The target, a stress-response A/B barrel domain-containing protein: MVFIHVVLVKVKPEVASSKLDEFIAHVDSLKSLDVVKEKCTAVGHGPPVIADRAQGFDYGLYTHFNSRADYEVYRDDPAHRDFVRTILAPNTDSVLAYDFDNP

The starting binder, a 124-residue nanobody: AVQLQASGGGFVQPGGSLRLSCAASGFTSFIIVDGWFRQAPGKEREFVSYISVVFGITYYADSVKGRFTISRDNSKNTVYLQMNSLRAEDTATYYCAKLGASSEEDSLDPPDYWGQGTQVTVSS

The site was mostly helical, running from target P78 to P90, with H26, S29 and the loop residue L33 alongside. The binder's CDR2 lay over target D82, T86 and I87, CDR1 reached P78, and CDR3 met V84, R85 and A89. Numbering is sequential along each chain and follows no antibody scheme. Nothing was measured: all structures and outcomes here were computed. Each variant was built on the best design up to that point, the parent sequence, and compared with it.

Y59K with S107E sent predicted affinity down. Binder Y59, in CDR2, had hydrogen-bonded to the backbone of target T86 and rested against T86 and P90, while S107 in CDR3 had no stable partner. The variant could not be placed reliably. Losing the ring was a plausible cause, though the two changes were not separated.

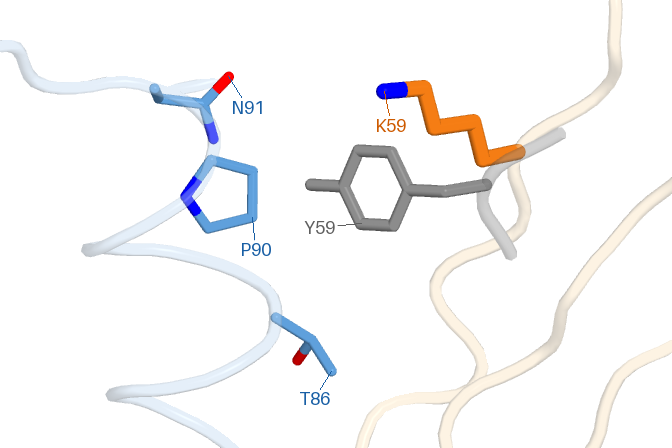
Y59K beside target T86, P90 and N91, with the old side chain gray, the new one orange and target residues blue. Dashes in these pictures mark polar contacts in a single prediction; only those that persist from model to model count as bonds in the text.

Were I32R and E105V made together, the prediction ran, recognition of the target would deteriorate. Binder I32 in CDR1 had lain against target P78 and D82, and E105 in CDR3 against target V84. No dependable binding mode emerged. A long, charged arginine may have fitted poorly in place of isoleucine, but the valine could share the blame.

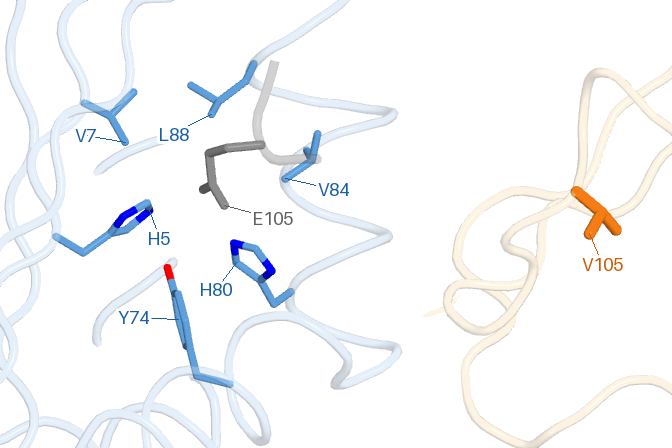
E105V overlaid on the parent's pose, near target Y74, H80, V84 and L88.

The complex bearing V53Y and F55N was likely looser than that of the parent sequence. Binder V53 had bonded to target D82 through its backbone, which tyrosine could in principle also do. Binder F55 had covered a largely nonpolar patch formed by target S29, L33, D82, F83 and I87. The new geometry was uncertain, but I suspect a small, polar asparagine could not replace that ring.

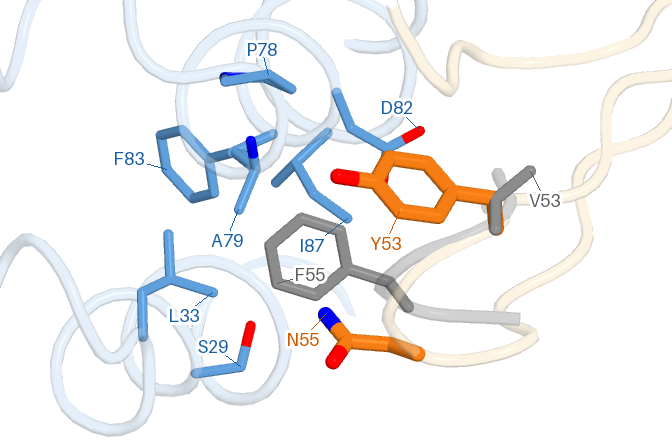
F55N and V53Y with target S29, L33, P78, D82, F83 and I87.

Computationally, the binder carrying V54T and L99Y bound far more favorably than the parent sequence, and both changes were carried forward. In CDR2, T54 kept valine's packing against target A79 and D82 and its backbone bond to D82, while adding a hydrogen bond to that aspartate. Threonine offers a hydroxyl in almost the same shape. In CDR3, Y99 leaned on target R85 as leucine had, and nearby binder A101 gained contact with target P78. Either change could have driven the gain.

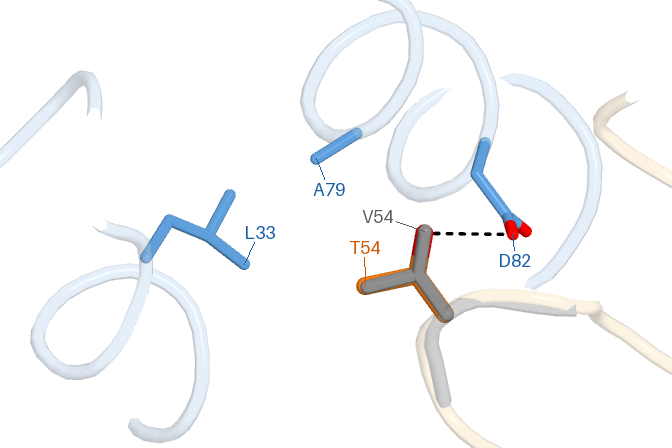
V54T with target L33, A79 and D82.

With F55D and L108I, the binder was predicted to grip far worse. L108 in CDR3 had no persistent contact in this parent, so suspicion fell on position 55, where a carboxylate would have faced target L33, F83 and I87. Burying a charge there should be costly, although no trustworthy structure showed it.

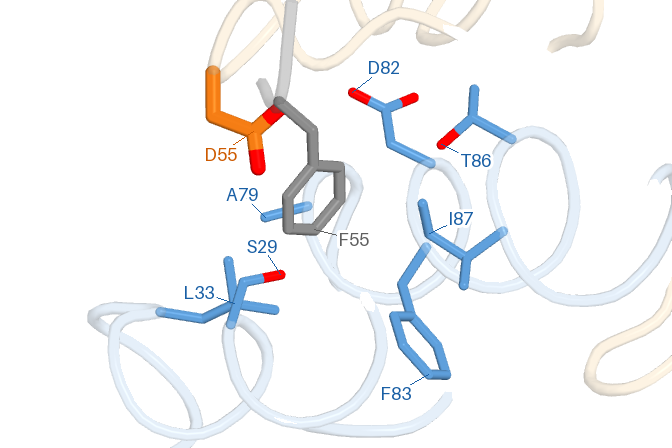
F55D among target S29, L33, F83 and I87.

For S52Q, the computed verdict was strongly unfavorable. Binder S52 in CDR2 had hydrogen-bonded to target D82 while sitting against T86, and this change alone left the complex poorly defined. Glutamine can also donate hydrogen bonds, so its extra length was the likelier problem.

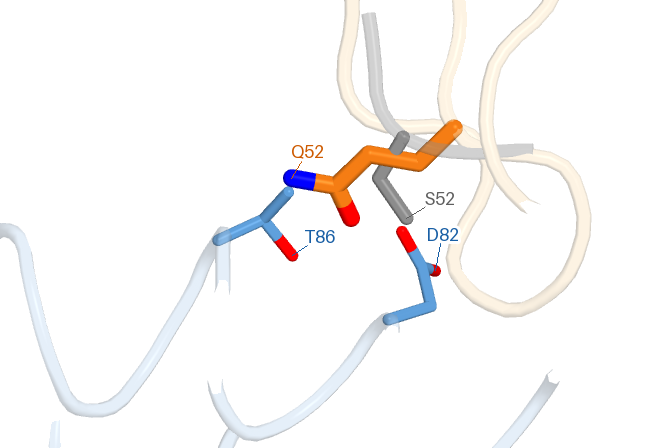
S52Q with target D82 and T86.

E105W left predicted affinity about level and was not kept. In this parent, binder E105 only grazed target R81 and R85, whereas tryptophan settled against target V84, L88 and V95. The contacts did not explain why this added nonpolar packing brought no benefit.

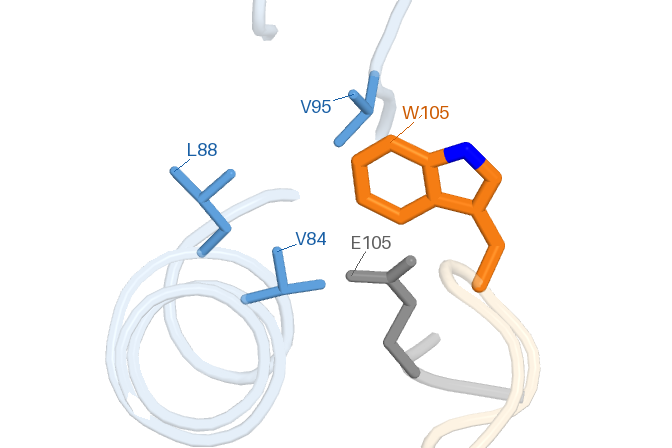
E105W near target V84, L88 and V95, with the parent overlaid on the variant's pose.

Should D106V be made, recognition was expected to continue essentially unaltered, so the parent sequence stayed. Binder D106 in CDR3 had brushed target V84 and A89, and valine merely brushed R85, while binder V33 lost its contact with that arginine. Position 106 seemed peripheral in this arrangement.

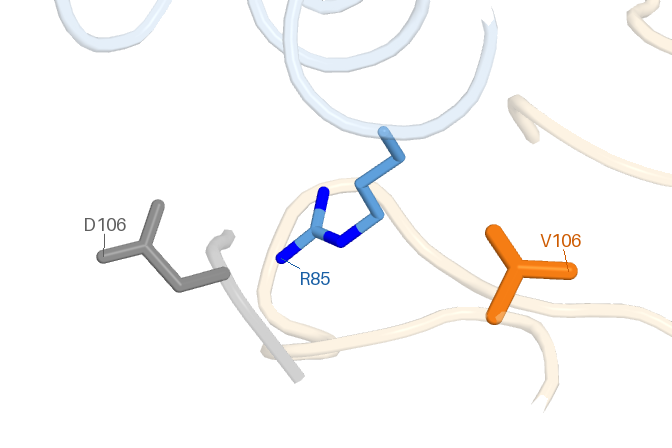
D106V near target R85, with the parent superposed on the variant's pose.

The complex bearing S102T and D106N was likely no different from that of the parent sequence, and neither change was retained. Serine and threonine at binder position 102 both skimmed target R81, and N106 found no lasting partner. These mild CDR3 changes apparently had little to disturb.

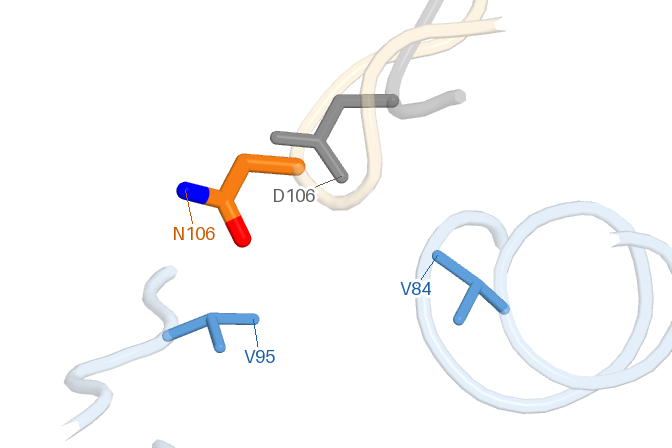
D106N with target V84 and V95.

In the calculation, the binder carrying F30P and Y50W bound far more favorably, and it became the parent sequence. P30 in CDR1 nestled against target P78, which phenylalanine had hardly reached. W50 in CDR2 likewise turned glancing contacts with target T86 and P90 into full packing, plausibly through its broader ring. CDR3 also engaged: binder D106 formed a salt bridge with target R81, and binder E105 and S107 made backbone hydrogen bonds to R81 and R85, respectively. In exchange, binder V33 left target R85, and binder Y59 gave up its T86 bond and P90 contact. The credit could not be divided between the two changes.

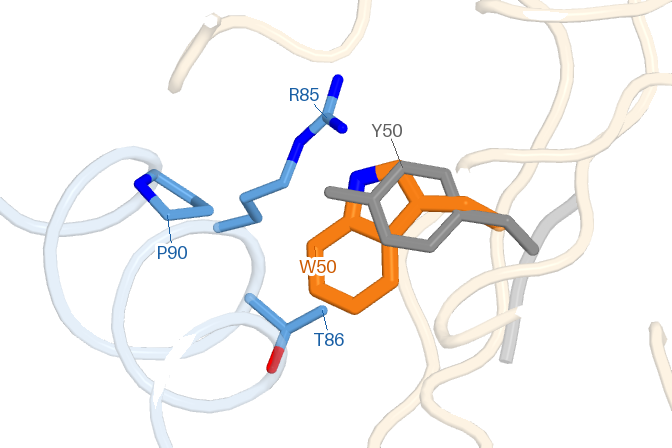
Y50W with target R85, T86 and P90.

With I32D and F55T, the modelled grip was far worse. Binder I32 had by now been lying against target P78, R81, D82 and R85, and aspartate there might have been repelled by D82. Threonine at 55 was probably too short to span target L33, F83 and I87. Both ideas remained inferences, since the variant had no convincing placement.

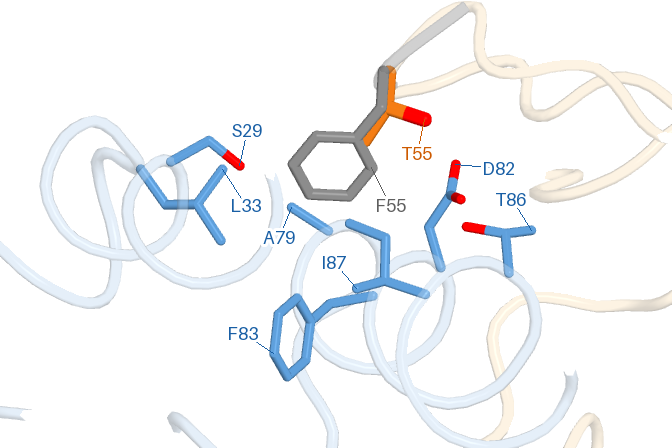
F55T overlaid on the parent's pose, among target S29, L33, F83 and I87.

Looking at P30L, the predicted verdict was unfavorable. Leucine scarcely met target P78, and binder E105, L108 and D112 lost their backbone bond, packing and salt bridge, respectively, with target R85. Since phenylalanine had also made little contact here, proline's compact shape or backbone restraint probably mattered more than hydrophobic bulk.

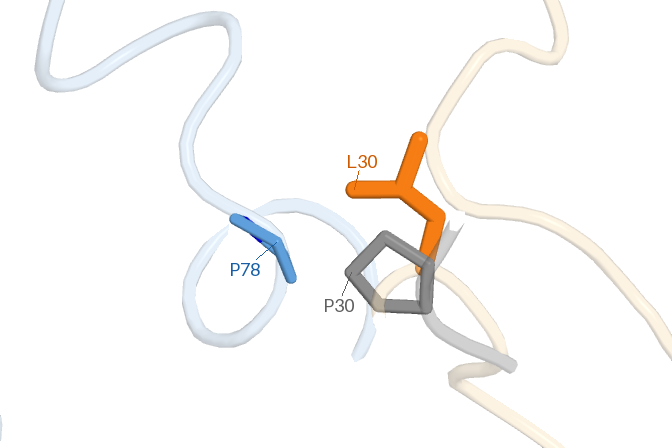
P30L beside target P78.

D106N on its own lowered predicted affinity. Binder D106 had been pairing with target R81 and touching V84, and the neutral amide held neither contact. Binder E105 also lost its backbone bonds to target R81 and R85, and binder D112 its bridge to R85. Valine and asparagine had been tolerated here earlier, which suggests that the charge mattered only once the R81 salt bridge existed.

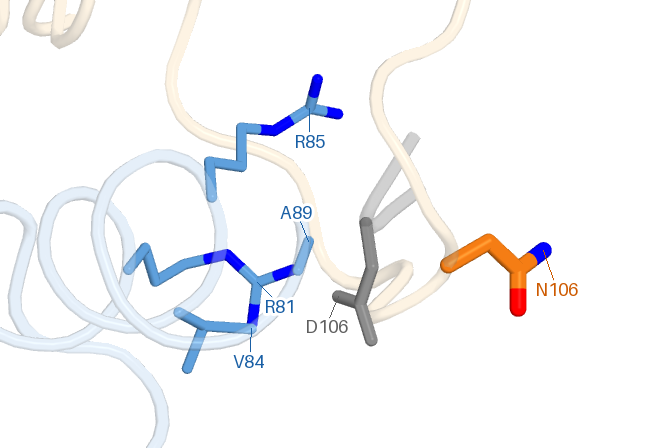
D106N with target R81, V84, R85 and A89.

Were I32Y and W50N introduced, recognition was expected to deteriorate sharply. Binder Y32 kept contact with target P78, R81 and D82 but not R85, and N50 lost tryptophan's hold on target T86 and P90. The binder shifted, separating its F55 from target S29 and its A101 from P78, and breaking its E105 bond to R81. Binder V33 and Y59 returned to target R85 and T86, respectively, without making up the loss. Crowding at 32, lost surface at 50, or both could have been responsible.

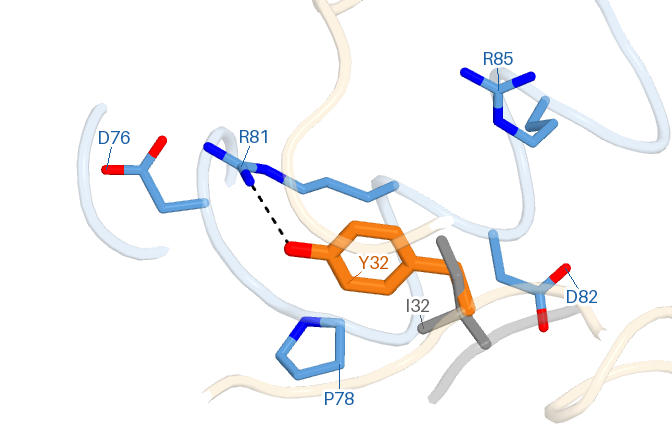
I32Y with target P78, R81, D82 and R85.

The complex bearing G100D was predicted to be tighter than that of the parent sequence, and the change was kept. Both glycine and aspartate at this CDR3 position made only marginal contact with target R85, so the contacts gave no clear explanation. Longer-range attraction to the target's arginines, or a less flexible loop, might have contributed.

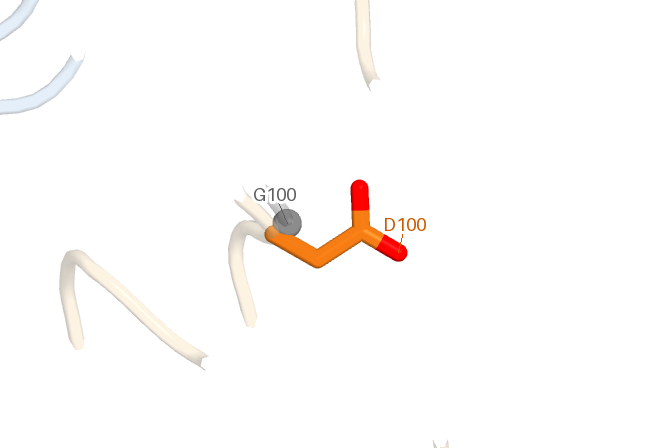
G100D, with no target residue near enough to be drawn.

Computationally, the binder carrying T54V and F55H bound far less favorably than the parent sequence and could not be positioned with confidence. Valine removed the hydroxyl that had bonded to target D82, and histidine offered a smaller, more polar ring to target L33, F83 and I87. Valine had been compatible with a defined complex in the starting binder, which made histidine the likelier source of the uncertain placement.

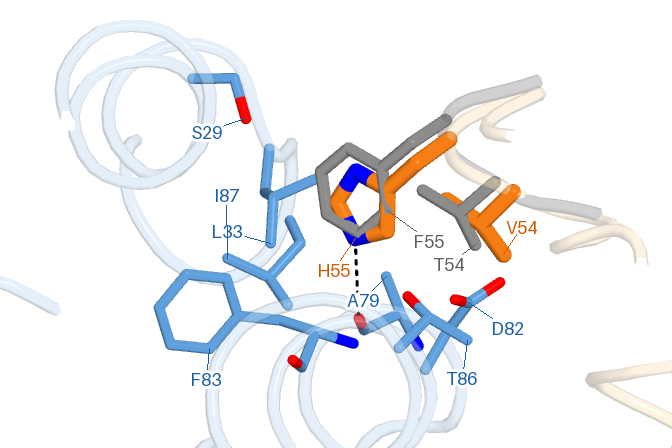
F55H and T54V with target L33, A79, D82, F83 and I87.

The best design overall carried F30P, Y50W, V54T, L99Y and G100D. It ranked far above the start in predicted binding, with a confidently modelled interface.

Its sequence: AVQLQASGGGFVQPGGSLRLSCAASGFTSPIIVDGWFRQAPGKEREFVSWISVTFGITYYADSVKGRFTISRDNSKNTVYLQMNSLRAEDTATYYCAKYDASSEEDSLDPPDYWGQGTQVTVSS

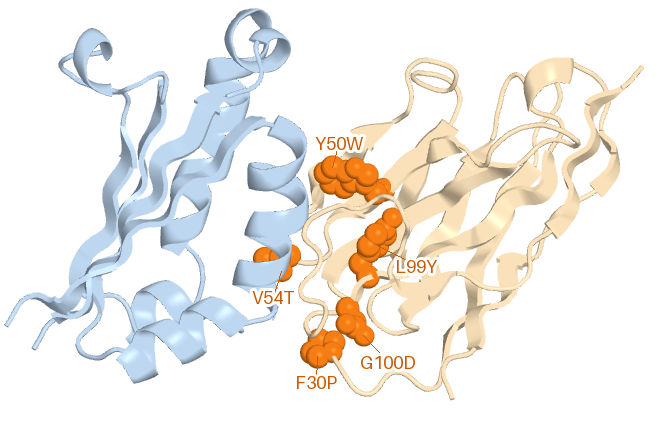
The whole final complex, with the target pale blue, the binder pale orange and side chains that differ from the start as orange spheres.

Against this target, the predictions favored small polar side chains around target D82, namely binder S52 and T54, supported by backbone bonds from positions 53 and 54. Around them they favored nonpolar packing: binder F55 on target L33, F83 and I87, binder I57 on H26 and I87, binder W50 on T86 and P90, and binder P30 and I32 on P78. In CDR3 they favored acidic residues facing the target's arginines, with binder D106 paired to R81, D112 paired to R85 and D100 nearby, while Y99 and L108 lay against R85.

They argued against glutamine at binder position 52, leucine in place of P30, and neutralizing D106 once it had a partner. Every variant that replaced F55 with something smaller and more polar, or I32 with something charged or aromatic, also fared worse, although each carried a second change. Extra hydrophobic bulk at position 105 brought no predicted gain.